# Mutating a nanobody against a bacterial class I SAM-dependent methyltransferase

Target methyltransferase: MKPTETGRLYDSIASWWNDQQCQSLAGIHFLDRAIRLCVNQRNALDAGCGSGGRMIAALEKAGFQVTGIDVSQAMIAYARTRHPDSHFMHVEVCAWQPQQQYDAIIAWDSLFHLPYAEQSHVIKKLCNALCGGGVILFTAGGIDGEITGQMCGKEFYYSSLAEEEYLKIMQENGCRCILMDRDQYPEEHVVFIGQKTNMRDTERG

Starting nanobody, numbered sequentially: QVQLVESGGGLVQAGGSLRLSCAASGFTVSDYYMYWYRQAPGKEREWVAAISRGDGTPEYADSVKGRFTISRDNAKNTVYLQMNSLKPEDTAVYYCYVYRGRDYWGQGTQVTVSA

Predicted structure:
Amino acid sequence: MKPTETGRLYDSIASWWNDQQCQSLAGIHFLDRAIRLCVNQRNALDAGCGSGGRMIAALEKAGFQVTGIDVSQAMIAYARTRHPDSHFMHVEVCAWQPQQQYDAIIAWDSLFHLPYAEQSHVIKKLCNALCGGGVILFTAGGIDGEITGQMCGKEFYYSSLAEEEYLKIMQENGCRCILMDRDQYPEEHVVFIGQKTNMRDTERG
Amino acid sequence: QVQLVESGGGLVQAGGSLRLSCAASGFTVSDYYMYWYRQAPGKEREWVAAISRGDGTPEYADSVKGRFTISRDNAKNTVYLQMNSLKPEDTAVYYCYVYRGRDYWGQGTQVTVSA
């Protein structure tokens, strides 16, 4: 499924999402942990930010200037209204090029909608967009492959790499794994927290 | 169906202790991260403690670390919050929480700590 098709599906459920899911506290504990690990707290990216809400509010409270990106125009419209002091772009992450580096990058429940062929490239892009000592928090299915699932009576596309492949990509791009855990077993939902090493850390060996 | 039922709240003097219980049904607690949250009047709900799935690694908010202990009894499918050295600022409704495709909350149990 192309990212633009996923964006149109989310456009069709945006009102429900904004009313129900943006109030969820799922993942806030992991976000708090990620924020505490950041060496600096200046700039943050929310990749697949949806309508905003909990994650962006926590980043703003911690002092980050937040940039959010999403493929859904309806979601971006809600996010702009909710977070007037943050910057939002209606873009597709596969083709998007970072204009800066970030101290925190969050991709909560967004990357598993990407085409399978784009998974590796996007993780690499996000890891390389981190400042030294910066932290990435993302979720994935963790089992190699593609599936479809139902949400709000709509069929959504999902893809994932294997857990070990995500770890390999992170390591190859300077991110040490801090956490990898199936936080919603038996569901295929894995939380990753990685931290970008600096040259002093890599010279330790 | 998922259900969470808290118990063990009450009135206690500062310095005292309480043990909260969260009896779960419809899922196995050891398969999920389980949480205690609290909400004081006029404040937002805040997380207090978490226990990881499987091995049960606990984590705590700074305000309660060293005083509160989260644990679970897998045979009873129950999560506990042992609260020691209670302070008036610990006064809140305490909620058990799990995310399983959506947010599930217990009804809450009131904890009141008198000076």

All structures and binding effects here come from computation rather than measurement.

## Y32H

What happens when histidine replaces the binder's Tyr32 in CDR1?

Result: Computed binding goes up, and this candidate becomes the baseline. Like the tyrosine, His32 rests against target Tyr185 and hydrogen-bonds to its backbone, so the contacts do not explain the gain.

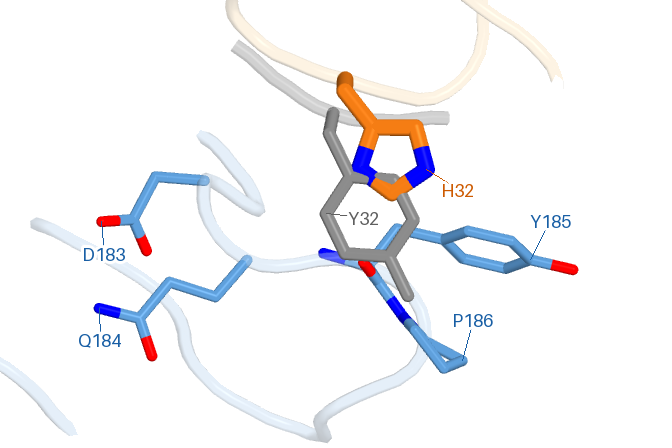
Y32H beside target Gln184, Tyr185 and Pro186, with the old side chain gray, the new one orange and target residues blue. The close-ups each come from a single predicted structure, whose polar contacts are dashed; the description keeps to bonds found in a majority of the models.

## D103A

How does alanine fare in place of the binder's Asp103 in CDR3?

Result: It is predicted to be very damaging, so aspartate stays. Asp103 hydrogen-bonds to target Ser24 and the Leu25 backbone, whereas alanine makes no lasting contact. A new backbone hydrogen bond from binder Tyr60 to target Arg36 apparently cannot compensate.

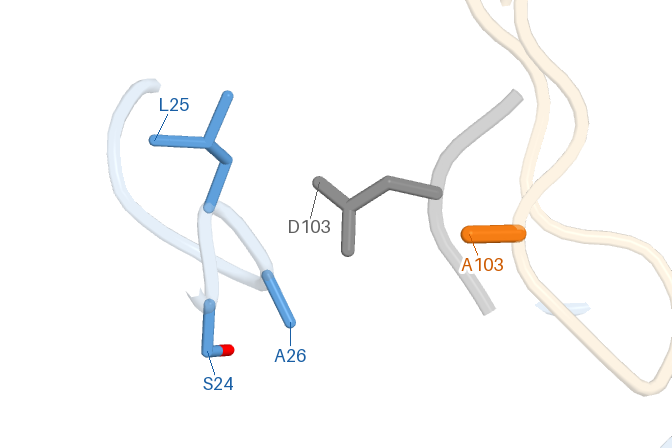
D103A beside target Ser24, Leu25 and Ala26.

## R53L

What if the binder's Arg53 in CDR2 becomes leucine?

Result: The candidate scores below the baseline and is dropped. Arginine forms a salt bridge with target Asp181 and a hydrogen bond to the Arg182 backbone. Leucine only leans against Arg182, suggesting that this spot needs a polar partner.

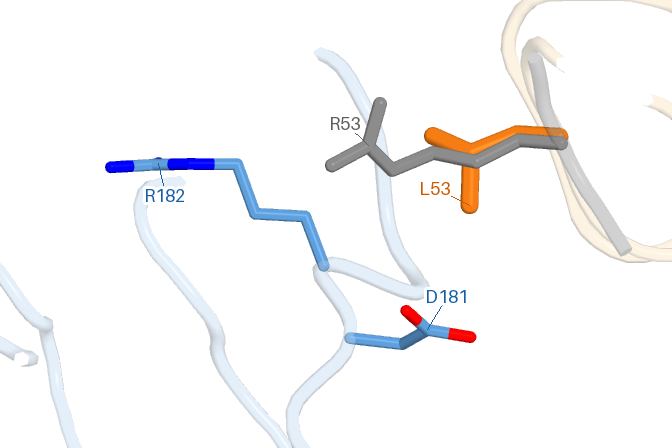
R53L beside target Asp181 and Arg182.

## D103E

What does lengthening the binder's Asp103 to glutamate do?

Result: The predicted effect is positive, and Glu103 is kept. It trades the hydrogen bond to target Ser24 for one to the Ala26 backbone, retaining the one to Leu25. The longer acid probably reaches this loop's backbone NH groups better, although binder Tyr97 stops packing against target Leu25.

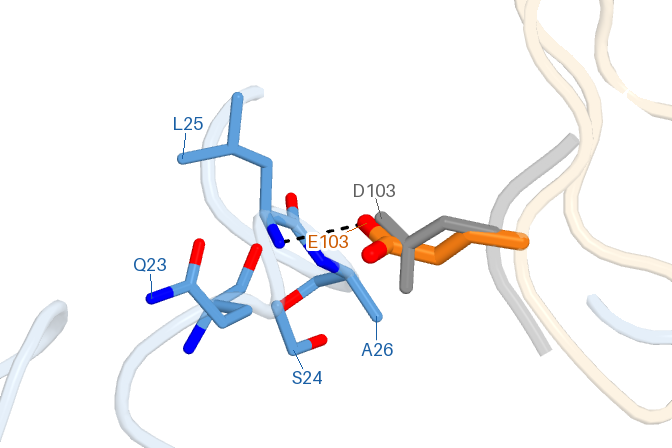
D103E beside target Ser24, Leu25 and Ala26.

## H32M and Y97F

What follows from pairing methionine at binder position 32 with phenylalanine at 97 in CDR3?

Result: Computed binding goes down, and neither is kept. Met32 still touches target Tyr185 but loses the hydrogen bond to its backbone. Phe97, lacking a hydroxyl, loses the one to the target's Ala26 backbone. Either loss could be responsible.

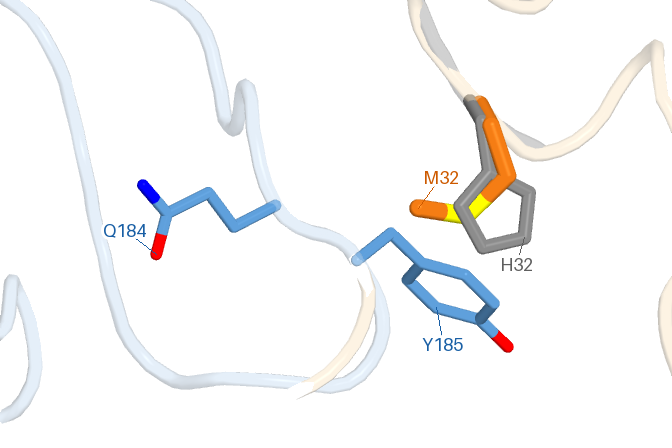
H32M beside target Gln184 and Tyr185.

## G54R and E103D

Suppose the binder's Gly54 in CDR2 becomes arginine while Glu103 returns to aspartate: what then?

Result: The pair is predicted to diminish binding, so the baseline stands. Neither residue at 54 engages the target steadily. Asp103 regains the hydrogen bond to target Ser24 but gives up the one to Ala26, a likely cost given how D103E fares alone.

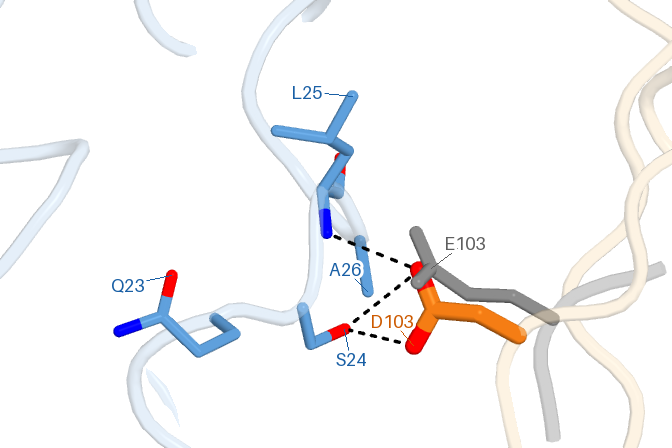
E103D beside target Ser24, Leu25 and Ala26.

## Y99N and R100L

How does the binder respond to asparagine at 99 and leucine at 100, both in CDR3?

Result: This candidate scores above the baseline and replaces it. Asn99 keeps tyrosine's contact with target Gln184 but not with Ala26. Where Arg100 lies against target Pro186, leucine only grazes that loop, and binder Tyr97 also loses its hydrogen bond to target Ala26. These thinner contacts do not explain the gain, and neither mutation can be credited alone.

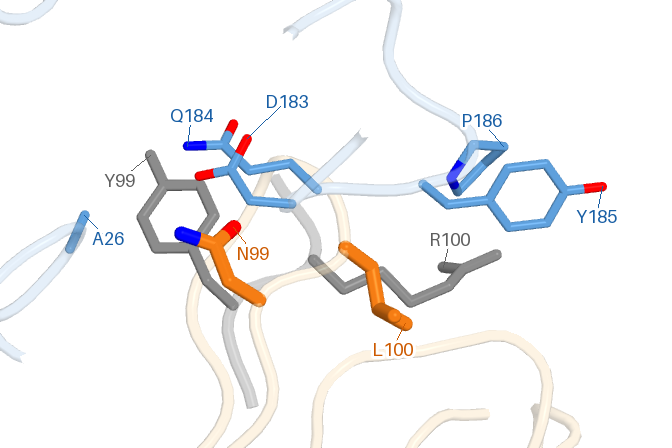
Y99N and R100L beside target Ala26, Gln184 and Pro186.

## Y97F and G101Y

What about changing the binder's Tyr97 to phenylalanine and Gly101, also in CDR3, to tyrosine?

Result: Computed binding goes down sharply, and both are discarded. In the baseline, Tyr97 only brushes target Leu25 and Ala26, as Gly101 does target Gln184 and Glu187. The candidate cannot be placed reliably on the target, so crowding at 101 is only a guess.

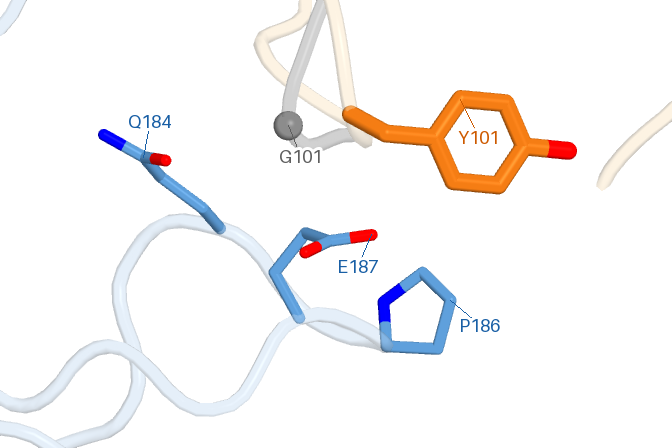
G101Y, overlaid on the baseline's pose, near target Gln184, Pro186 and Glu187.

## Y35A

What happens when the binder's Tyr35 in CDR1 shrinks to alanine?

Result: The predicted effect is strongly negative, and tyrosine stays. Its ring sits against His29 in a target helix. The alanine candidate has no dependable modelled position, but removing the ring plausibly leaves a hollow beside that histidine.

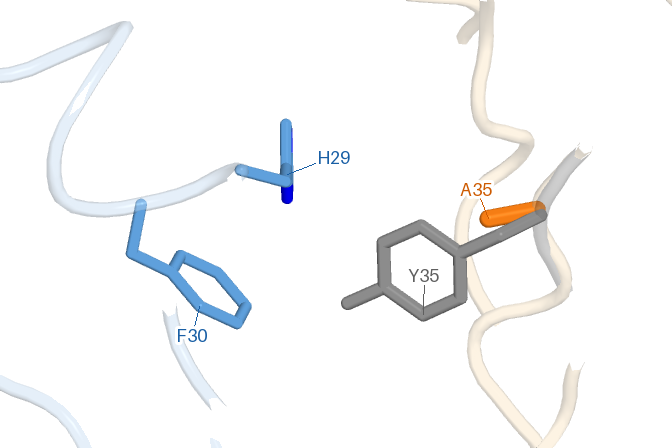
Y35A, overlaid on the baseline's pose, near target His29 and Phe30.

## Y33H

How does histidine compare with the binder's Tyr33 in CDR1?

Result: It scores below the baseline and is set aside. Tyrosine spans target His29, Phe30, Asp181 and Asp183, hydrogen-bonding to Asp181. Histidine keeps that bond and both aspartate contacts, but its smaller ring seems unable to reach the helix as well.

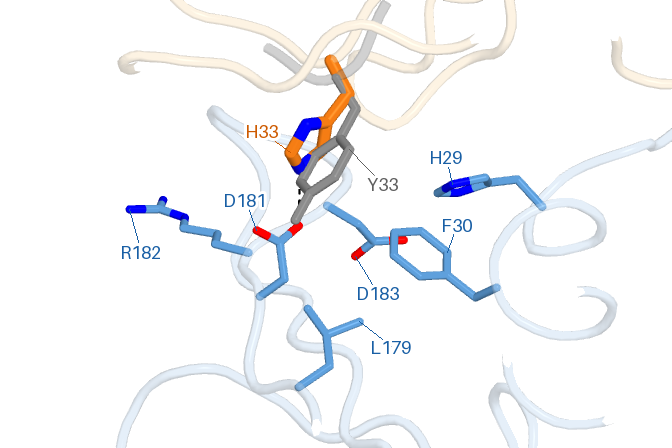
Y33H among target His29, Phe30, Asp181 and Asp183.

## Y33L

And what does leucine do at the same binder position?

Result: It is predicted to be damaging, so Tyr33 remains. Leucine touches only target Phe30 and cannot hydrogen-bond to Asp181. In the framework, binder Trp47 gains a hydrogen bond to target Asp32, while binder Tyr37 loses one to the target's Leu25 backbone. Together, the two substitutions suggest that position 33 needs both reach and a polar tip.

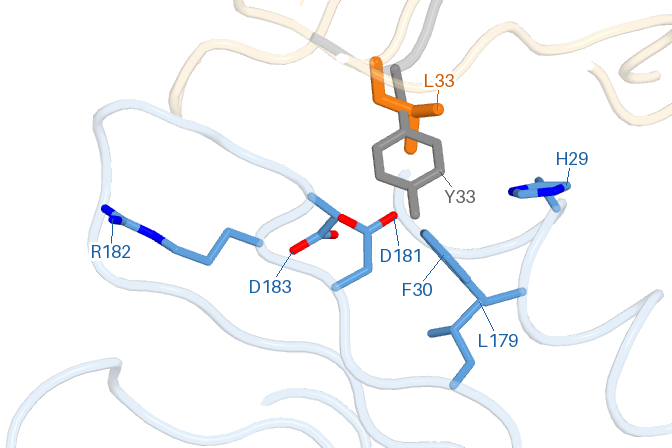
Y33L among target His29, Phe30, Asp181 and Asp183.

## G101R

What if the binder's Gly101 becomes arginine?

Result: Computed binding goes down, and glycine is retained. Arginine turns a glancing contact with target Glu187 into a salt bridge, so the contacts alone do not explain the decline. CDR3 may depend on glycine's small size or backbone freedom.

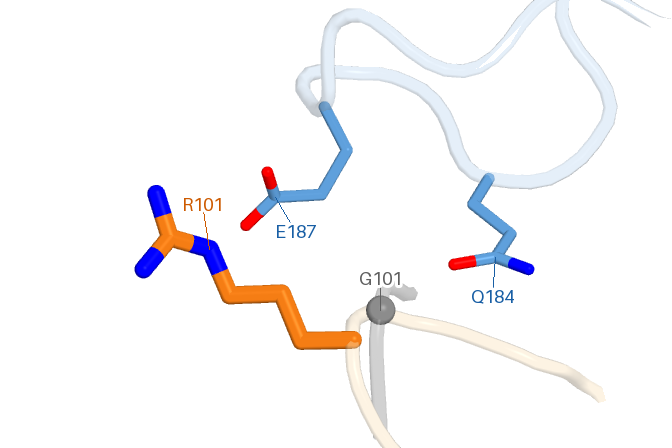
G101R beside target Gln184 and Glu187.

## E59W and N99S

How do tryptophan at binder position 59 in CDR2 and serine at 99 perform together?

Result: The candidate scores far below the baseline and is dropped. Glu59 hydrogen-bonds to target His29 and forms a salt bridge with Arg33, while binder Asn99 touches target Gln184. Bulky, neutral tryptophan cannot supply that salt bridge, but the modelled complex is too uncertain to interpret, and either mutation may contribute.

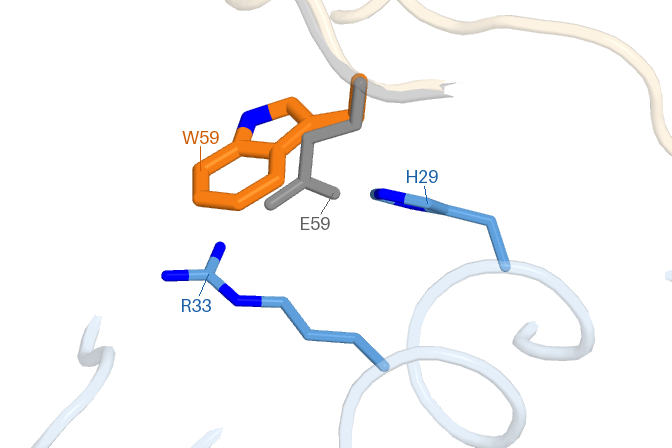
E59W, overlaid on the baseline's pose, near target His29 and Arg33.

## R53Y

What comes of replacing the binder's Arg53 with tyrosine?

Result: The mutation is predicted to boost binding and joins the baseline. Tyrosine swaps the salt bridge with target Asp181 for a hydrogen bond, keeps the bond to the Arg182 backbone and lies against both residues. Considering leucine's result, hydrogen bonding appears to matter more here than charge.

Elsewhere, binder Tyr35 gains a hydrogen bond to target His29, and binder Gly101 bonds backbone to backbone with target Gln184, while binder Tyr33 loses touch with target Asp183.

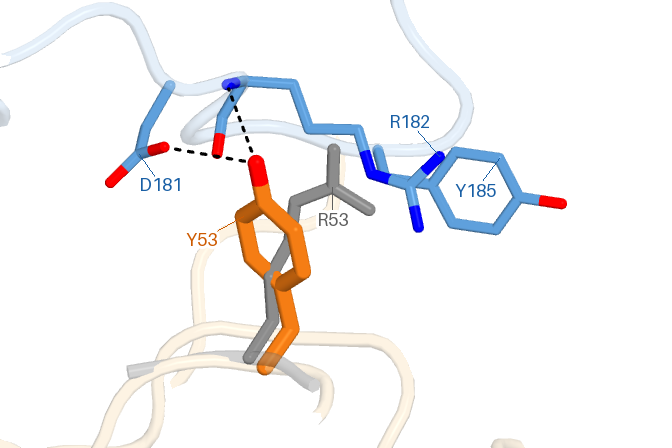
R53Y beside target Asp181, Arg182 and Tyr185.

## G101K

What does lysine do in place of the binder's Gly101?

Result: It is predicted to diminish binding greatly, so glycine stays. Lysine reaches target Glu187, and binder Glu103 adds packing against target Ala26, but the backbone hydrogen bond with target Gln184 disappears. As with arginine, a side chain here may disturb the loop's shape.

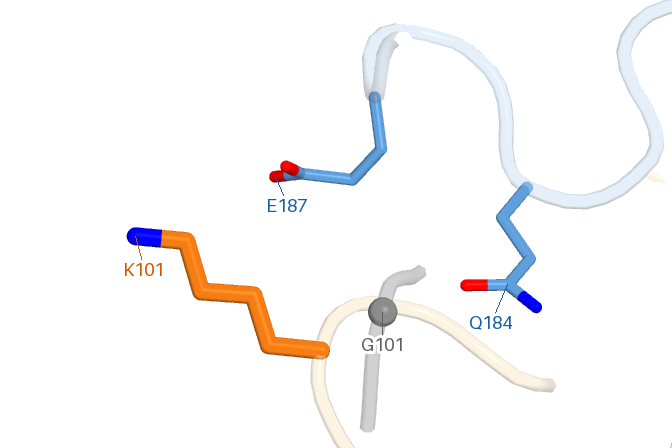
G101K beside target Gln184 and Glu187.

## What does this target want from a binder?

The best design carries Y32H, R53Y, Y99N, R100L and D103E, and its computed binding is far above that of the starting nanobody.

Final sequence: QVQLVESGGGLVQAGGSLRLSCAASGFTVSDHYMYWYRQAPGKEREWVAAISYGDGTPEYADSVKGRFTISRDNAKNTVYLQMNSLKPEDTAVYYCYVNLGREYWGQGTQVTVSA

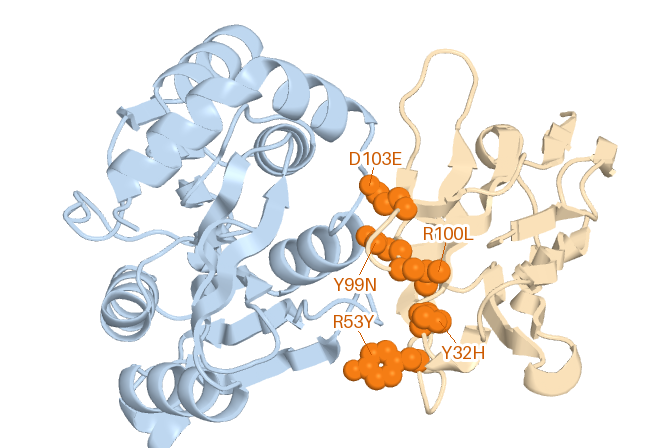
The final complex, with the target pale blue, the binder pale orange and side chains that differ from the start as orange spheres.

Against the target helix, the predictions favor binder Tyr35 on target His29, with binder Tyr33 bridging from that helix to target Asp181. The binder's acidic Glu59 and Asp62 pair with target Arg33 and Arg36, though neither is tested alone.

At the target's Ser24 to Ala26 loop, they favor an acid at binder position 103, preferably glutamate, while framework Tyr37, Arg45 and Trp105 surround target Leu25. Along target Asp181 to Tyr185, they favor binder residues that both pack and hydrogen-bond, namely Tyr53 and His32, together with glycine at 101. Asn99 and Leu100 are supported only as a pair.

The predictions argue against shrinking the binder's tyrosines at 33 and 35, putting nonpolar side chains at 53 or 103, and adding long side chains at 101, even when a salt bridge is on offer.